Side-chain swaps in an antibody Fv against the NrdR ATP-cone domain

A valine on a helix, surrounded by hydrophobic antibody side chains, marks the binding site on the ATP-cone domain of the transcriptional repressor NrdR from Dictyoglomus turgidum. All structures and outcomes here are computed predictions, not measurements.

Target: IMVIKKDGRREPFDRNKLLAGLQRAVVKRNIDNEKLEAIIDEIITNIRKQGVSEITSKEIGKMVLEKLKDLDAVAYVRFASVYQEFSSLEE

Starting Fv: VH: QVQLVQSGAEVKKPGASVKVSCKASGYTFDFHLIHWVRQAPGQGLEWVGWIFPFNGVTFYAQKFRGRVTMTRDTSISTAYMELSRLRSDDTAVYYCARQLVQLGKIIEGLDPWGRGTLVTVSS VL: QAVLTQPPSVSGAPGQRVTISCTGSSSNIGGSNPVHWYQQLPGTAPKLLIYEDNKRPSGVPDRFSGSKSGTSASLAITGLQAEDEADYYCQSYDDSNDSVVFGGGTQLTVL

Computed backbone of the complex, before any changes:
Amino acid sequence: IMVIKKDGRREPFDRNKLLAGLQRAVVKRNIDNEKLEAIIDEIITNIRKQGVSEITSKEIGKMVLEKLKDLDAVAYVRFASVYQEFSSLEE
Amino acid sequence: QVQLVQSGAEVKKPGASVKVSCKASGYTFDFHLIHWVRQAPGQGLEWVGWIFPFNGVTFYAQKFRGRVTMTRDTSISTAYMELSRLRSDDTAVYYCARQLVQLGKIIEGLDPWGRGTLVTVSS
Amino acid sequence: QAVLTQPPSVSGAPGQRVTISCTGSSSNIGGSNPVHWYQQLPGTAPKLLIYEDNKRPSGVPDRFSGSKSGTSASLAITGLQAEDEADYYCQSYDDSNDSVVFGGGTQLTVL
């Protein structure tokens, strides 16, 4: 699975990079690492079900935000600011 | 220039509701928090809650849960706070204030503040 | 809601140094949460004075400074001026309640 970045660069999907971003969003939140890993696994499964070889970082960010919305409001807000910078084109 | 412009003073009776507005300009409204803070006459600052305008997610101080509703209309960059079942001890100036969210963090303090909306609850 | 403790009042003469303390707990200031300070001149809205413990917004003179240690924070005002007469509030976050907490406020009188 290839990730298309905001600037058009393409890189392989990196589970550990996504995990680090989630860990940053949940600093001082009572959310253990197993929960974060479960979120990532669901996202990977959803991408594979789409049958695509490429996905934008914006689409991945939207999937993460949907998982965080019901999990923790503060983590949602923190991650949304990172998501906004990746998709600052009027979004 | 970043500004928050609030609606005018309100006089209400006990049991009524009030809805205060806060219109933002000079920055991207959607992606930064709007807090509501009140100050009873001669007293200190009391936090009511915040809203994240991007998706409307809210977080209320425990004291106000069940009586406060915060909403927004992103098309006009306006946040709202509605407080129901008003009591005389809800008499206060209600401020809106912005807090920046940047680089995965909620940063800086509350800046700017609106000028406040006086809500008077009397029979 | 956790209450940050501030002295109710402090006073000083023009040109003097005053400090205003803000004492919290391990669930707020002591939990590595930032402390912000606000100045409220009579009849006006609060204004951000110090953010993230010790940073000054543009337009705030360097005679205002902040510090944080352990569960407490302090606002220092040097070269005290009549225009500094105001109420001062500290503010932090409480981890256990996921809430914004304010100090009770300190009334500064310039003699």
């Amino acid at each position: 699975i290839m990730v298309i970045k905001k600037d058009g660069r393409r890189e392989p999907f990196d589970r550990n990079k996504l995990l680090a971003g989630l860990q940053r969003a949940v600093v001082k939140r009572n959310i253990d690492n197993e929960k974060l890993e479960a979120i990532i696994d669901e996202i990977i499964t959803n991408i594979r079900k789409q049958g695509v070889s490429e996905i934008t970082s914006k689409e991945i960010g939207k999937m993460v935000l949907e998982k965080l919305k019901d999990l923790d409001a503060v983590a949602y807000v923190r991650f949304a600011s990172v998501y906004q910078e990746f998709s600052s084109l009027e979004e | 220039q970043v500004q928050l412009v609030q609606s005018g003073a309100e006089v209400k009776k006990p049991g009524a509701s009030v809805k205060v507005s806060c219109k933002a300009s000079g920055y991207t409204f959607d992606f930064h928090l709007i807090h509501w803070v009140r100050q009873a006459p001669g007293q200190g600052l009391e936090w009511v809650g915040w809203i994240f305008p991007f998706n409307g997610v809210t977080f209320y101080a425990q004291k106000f849960r069940g009586r406060v509703t915060m909403t927004r209309d992103t098309s006009i960059s306006t946040a709202y706070m509605e407080l129901s079942r008003l009591r005389s001890d809800d008499t206060a100036v209600y401020y809106c204030a912005r807090q920046l969210v940047q680089l995965g963090k909620i940063i800086e303090g509350l800046d700017p503040w609106g000028r406040g909306t006086l809500v008077t609850v009397s029979s | 809601q956790a209450v940050l403790t501030q002295p109710p009042s402090v006073s000083g003469a023009p040109g003097q140094r005053v400090t205003i303390s803000c004492t919290g707990s391990s669930s707020n200031i002591g939990g590595s949460n930032p402390v912000h300070w606000y100045q409220q001149l009579p009849g006006t809205a609060p204004k951000l004075l110090i953010y993230e413990d010790n940073k000054r917004p543009s337009g705030v003179p360097d005679r205002f400074s902040g510090s944080k240690s352990g569960t407490s924070a302090s606002l220092a005002i040097t070269g005290l001026q009549a225009e500094d007469e105001a109420d001062y509030y500290c503010q932090s976050y409480d981890d256990s309640n996921d809430s914004v907490v304010f100090g009770g406020g300190t009334q500064l009188t310039v003699l």

Numbering is sequential along each chain and follows no antibody scheme. The valine, target V77, meets heavy-chain L33, W50, F52, V101 and I106, while the light chain engages target loop residues K28 and R29. Each mutant is built on the working design, the best so far, and compared with it.

Mutant 1. The swap is G to E at heavy-chain position 104, where the CDR-H3 backbone hydrogen-bonds to target S81. When introduced into this binder, it impairs predicted binding and is dropped. The complex is not reliably modelled, but a side chain may crowd the loop's close approach to the helix.

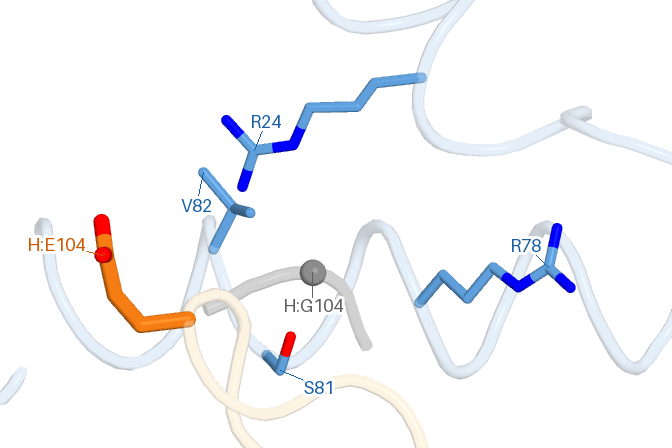
Heavy-chain G to E at position 104 is overlaid on the earlier pose, with the old residue gray, the new orange, and target R24, R78, S81 and V82 blue. Each close-up shows one of several predicted models, with close polar atoms joined by dashes; some don't hold up in repeat predictions, and the text doesn't count them.

Mutant 2. Here heavy-chain F to V at position 54 and I to T at position 106 are examined. F54 grazes target Y76, and I106 rests against target V77. Predicted binding is diminished, and neither swap is kept. The new contacts are uncertain. Reduced hydrophobic cover is a plausible cause, though either swap could be responsible.

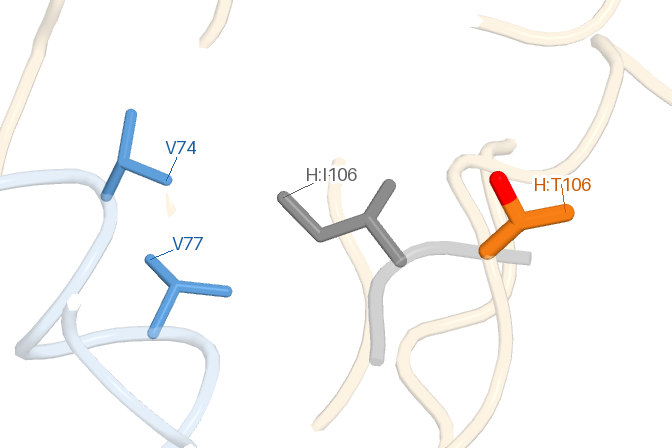
Heavy-chain I to T at position 106 is overlaid on the earlier pose beside target V74 and V77.

Mutant 3. D to E at light-chain position 98 lengthens a residue that forms a salt bridge with target R29 and lies near target D72. Predicted affinity comes out behind the working design, so D98 stays. No dependable geometry emerges, but since charge is conserved, carboxylate placement probably matters.

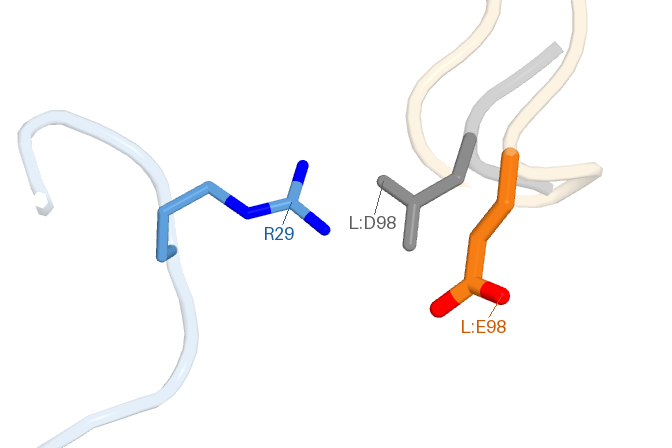
Light-chain D to E at position 98 is overlaid on the earlier pose beside target R29.

Mutant 4. S to K at light-chain position 32 alters a CDR-L1 residue whose backbone hydrogen-bonds to target K28. In the modelled complex, the mutant binds about as favorably as the working design and is not adopted. Its placement is uncertain, although a backbone contact may depend little on the side chain.

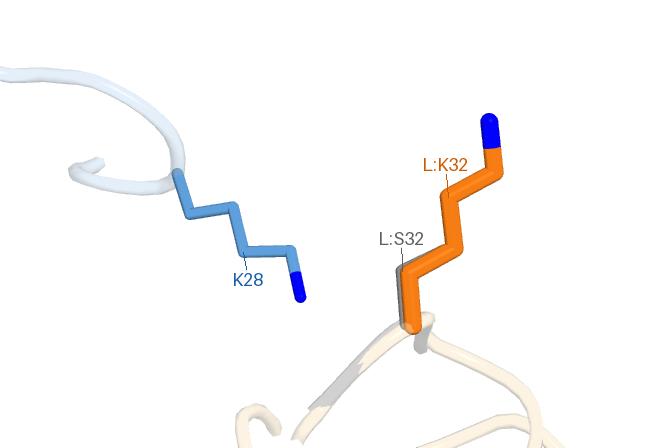
Light-chain S to K at position 32 appears with target K28.

Mutant 5. F to P at heavy-chain position 31 accompanies S to R at light-chain position 32. F31 lies against target Q84, and the S32 backbone bonds to target K28. The pair is predicted to reduce affinity and is discarded. Contacts cannot be assigned. Proline may distort CDR-H1, but neither swap is tested alone.

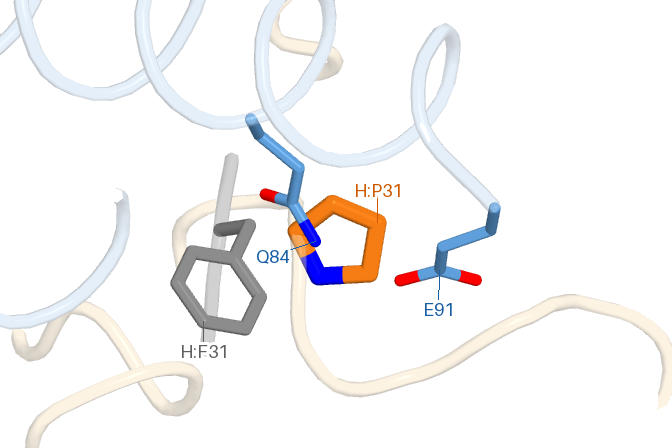
Heavy-chain F to P at position 31 appears with target Q84 and E91.

Mutant 6. N to D at light-chain position 33 replaces a hydrogen-bond partner of target K28. In this binder, it has essentially no effect on predicted binding, and N33 stays. The aspartate holds no persistent target contact, suggesting that a nearby opposite charge does not guarantee a salt bridge.

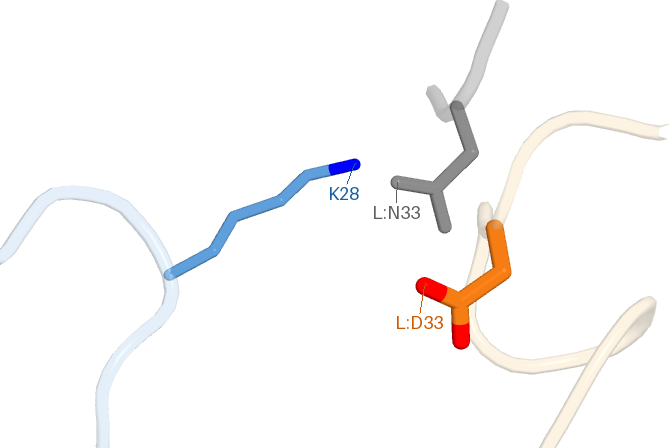
Light-chain N to D at position 33 appears with target K28.

Mutant 7. Here L to G at heavy-chain position 103 is examined. This CDR-H3 leucine only brushes target R24, S81, V82 and E85. Predicted binding is greatly enhanced, and the mutant becomes the working design. The glycine backbone hydrogen-bonds to target E85. Removing a bulky, poorly engaged side chain probably lets the loop settle against the helix.

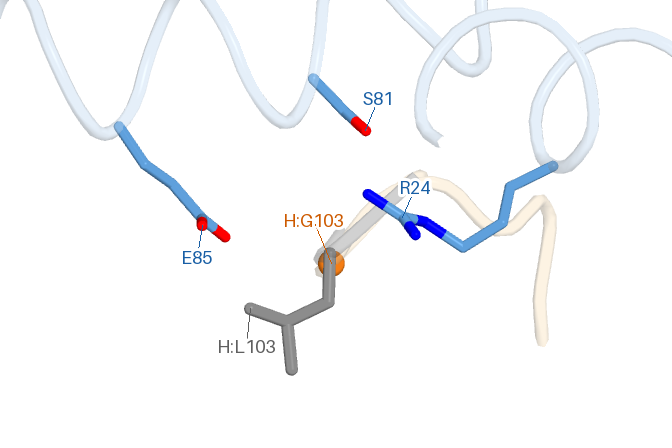
Heavy-chain L to G at position 103 appears with target R24, S81 and E85.

Mutant 8. The heavy-chain swaps are F to K at position 52 and G to H at position 103. F52 covers target Y76, V77 and A80, and the G103 backbone bonds to target E85. Predicted affinity comes out far behind, and both are rejected. No reliable binding arrangement is found. Charge on a hydrophobic patch, renewed bulk in CDR-H3, or both could explain the loss.

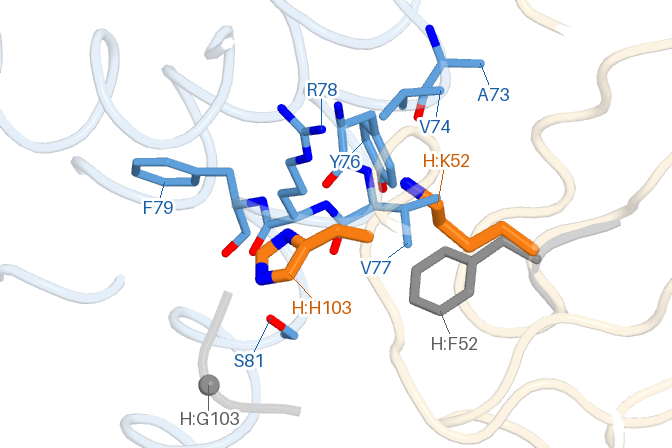
Heavy-chain F to K at position 52 and G to H at position 103 are overlaid on the earlier pose near target Y76, V77 and S81.

Mutant 9. V to F at light-chain position 100 enlarges a CDR-L3 residue with no lasting target contact. In the model, the mutant binds far less favorably, so V100 stays. Its placement is unresolved, and direct contacts do not explain the result. The ring might disturb packing within the antibody.

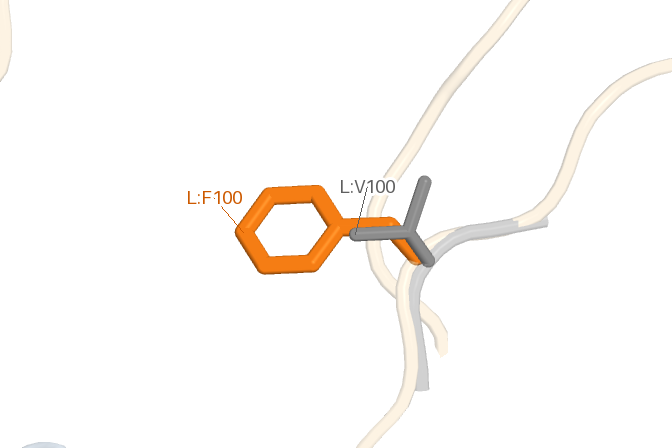
Light-chain V to F at position 100 is overlaid on the earlier pose, with no target residue near enough to draw.

Mutant 10. N to A at heavy-chain position 55 shortens a CDR-H2 residue that touches and hydrogen-bonds to target Y76. The swap is predicted to enhance affinity and is carried forward. Alanine still contacts Y76, and its backbone hydrogen-bonds to target K69. Heavy-chain V57 and I106 gain packing against target K69 and R78, respectively, suggesting that a smaller residue lets the binder seat more closely.

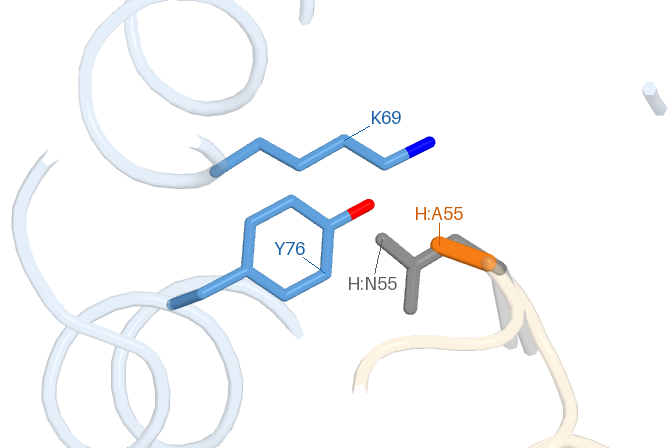
Heavy-chain N to A at position 55 appears with target K69 and Y76.

Mutant 11. F to N at heavy-chain position 31 removes the ring lying against target Q84. When introduced, it leaves predicted binding about unchanged and is not kept. Asparagine hydrogen-bonds to Q84, which may compensate for the lost packing.

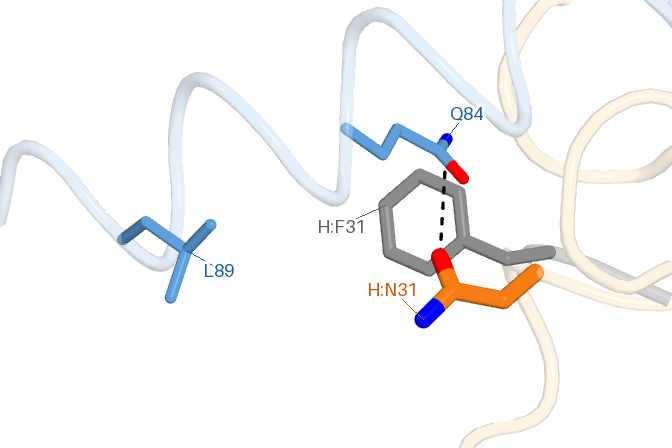
Heavy-chain F to N at position 31 appears with target Q84 and L89.

Mutant 12. Here S to E at light-chain position 32 is examined, where serine now only skims target K28. Predicted binding is essentially unaffected, and serine stays. Glutamate also just grazes K28, so its charge apparently adds little. Heavy-chain V101 picks up contact with target S81, without evident benefit.

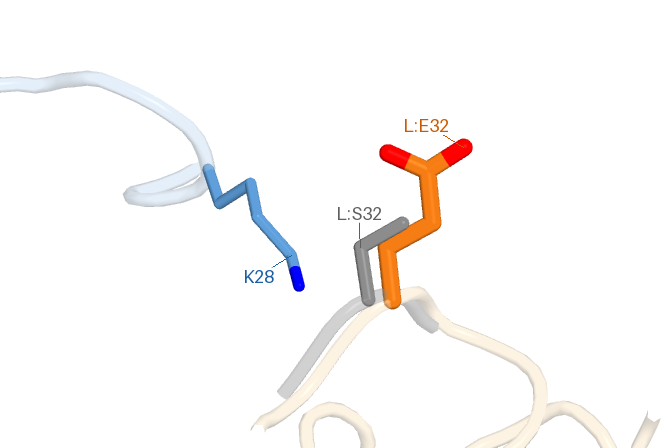
Light-chain S to E at position 32 appears with target K28.

Mutant 13. F to Y at heavy-chain position 31 adds a hydroxyl to the ring contacting target Q84. Predicted affinity comes out about even, leaving the working design unchanged. Tyrosine likewise rests against Q84, and the hydroxyl seems to contribute little.

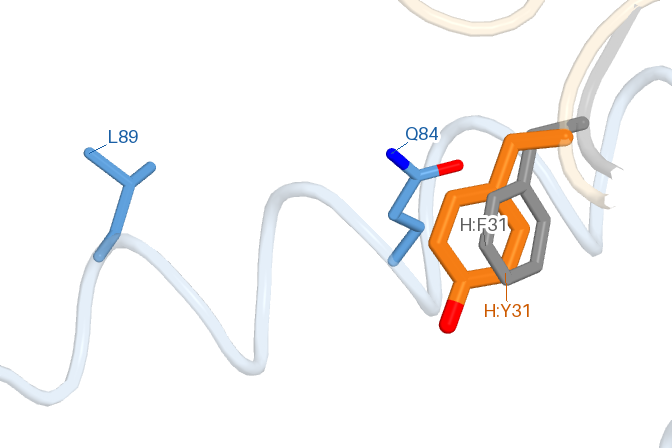
Heavy-chain F to Y at position 31 appears with target Q84 and L89.

Mutant 14. A to G at heavy-chain position 55 accompanies S to G at light-chain position 32. A55 touches target Y76 and bonds through its backbone to target K69, while S32 skims target K28. In the modelled complex, this mutant binds more favorably and becomes the working design. G55 keeps the K69 bond but leaves Y76, and G32 makes no stable contact. Heavy-chain F54 gains packing and a backbone hydrogen bond with Y76, and heavy-chain V101 meets target S81. Packing is lost between heavy-chain I106 and target R78, and between light-chain D95 and target K28. A repositioned CDR-H2 may explain the gain, but neither swap can be credited alone.

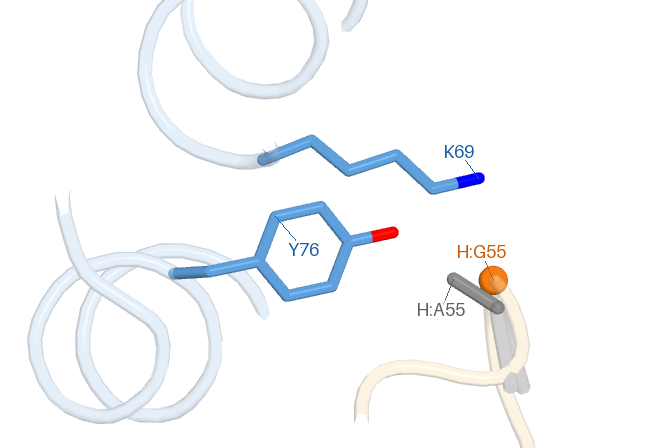
Heavy-chain A to G at position 55 appears with target K69 and Y76.

Mutant 15. L to P at heavy-chain position 33 replaces a side chain pressed against target V77. The swap is predicted to reduce affinity and is dropped. Proline scarcely reaches V77, and new contact between heavy-chain W50 and target V74 apparently fails to compensate.

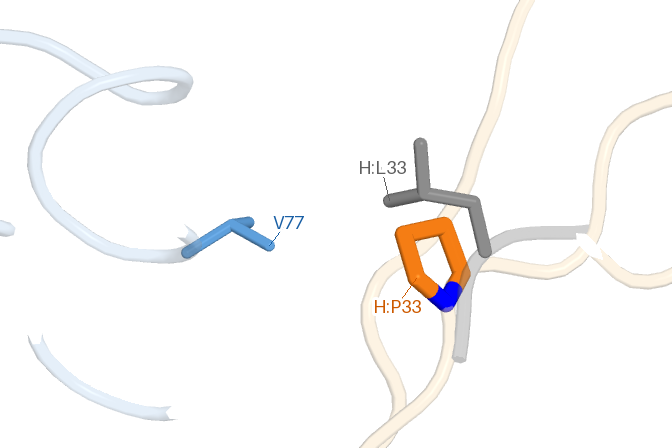
Heavy-chain L to P at position 33 appears with target V77.

Mutant 16. F to N at heavy-chain position 59 removes a ring contacting target A73. In this binder, it has no appreciable effect on predicted binding, and F59 stays. Asparagine makes no sustained target contact, suggesting that this packing is dispensable.

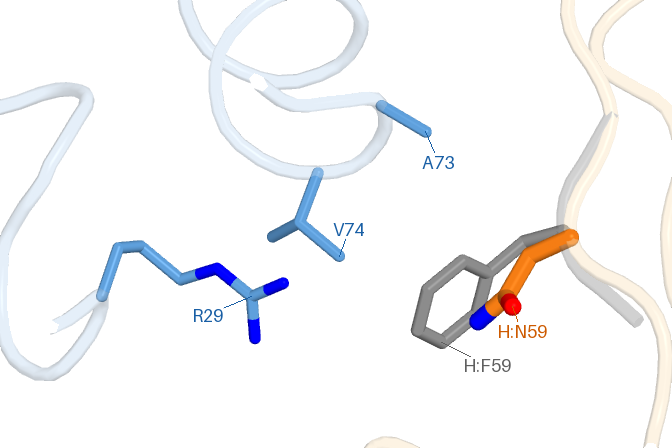
Heavy-chain F to N at position 59 appears with target R29, A73 and V74.

The best design is mutant 14, with glycine at heavy-chain positions 55 and 103 and light-chain position 32. Its interface is confidently modelled, and its predicted binding is far better than that of the start.

Final Fv: VH: QVQLVQSGAEVKKPGASVKVSCKASGYTFDFHLIHWVRQAPGQGLEWVGWIFPFGGVTFYAQKFRGRVTMTRDTSISTAYMELSRLRSDDTAVYYCARQLVQGGKIIEGLDPWGRGTLVTVSS VL: QAVLTQPPSVSGAPGQRVTISCTGSSSNIGGGNPVHWYQQLPGTAPKLLIYEDNKRPSGVPDRFSGSKSGTSASLAITGLQAEDEADYYCQSYDDSNDSVVFGGGTQLTVL

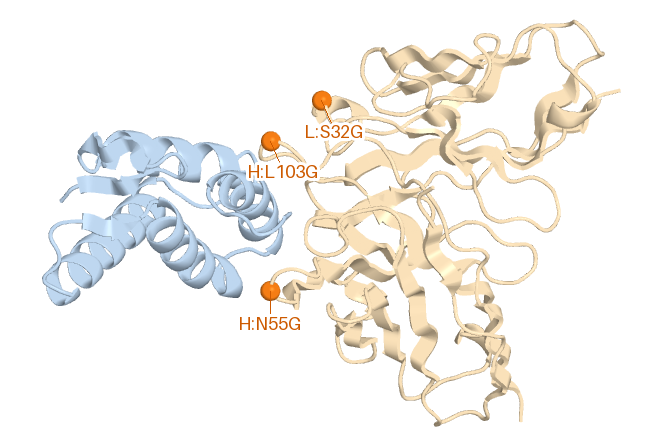
The final complex shows the target in pale blue, the binder in pale orange and the changed residues as orange spheres.

The predictions favor hydrophobic cover over target A73, Y76, V77 and A80, supplied by aromatic heavy-chain W50, F52 and F54 and aliphatic L33, V57, V101 and I106. They also favor glycine at heavy-chain positions 103 and 104 and a small residue at 55. In the final model, the backbones of G55 and G104 bond to target K69 and S81, although the bond from G103 to target E85 is no longer evident. Target K28 and R29 pair with light-chain D95 and D98, with aspartate preferred over glutamate at 98.

Heavy-chain positions 31 and 59 and light-chain positions 32 and 33 tolerate the single swaps tried. The predictions disfavor glutamate at heavy-chain 104, proline at heavy-chain 33 and phenylalanine at light-chain 100. Less certainly, because those swaps come in pairs, they disfavor polar or charged replacements for the hydrophobic residues around target V77.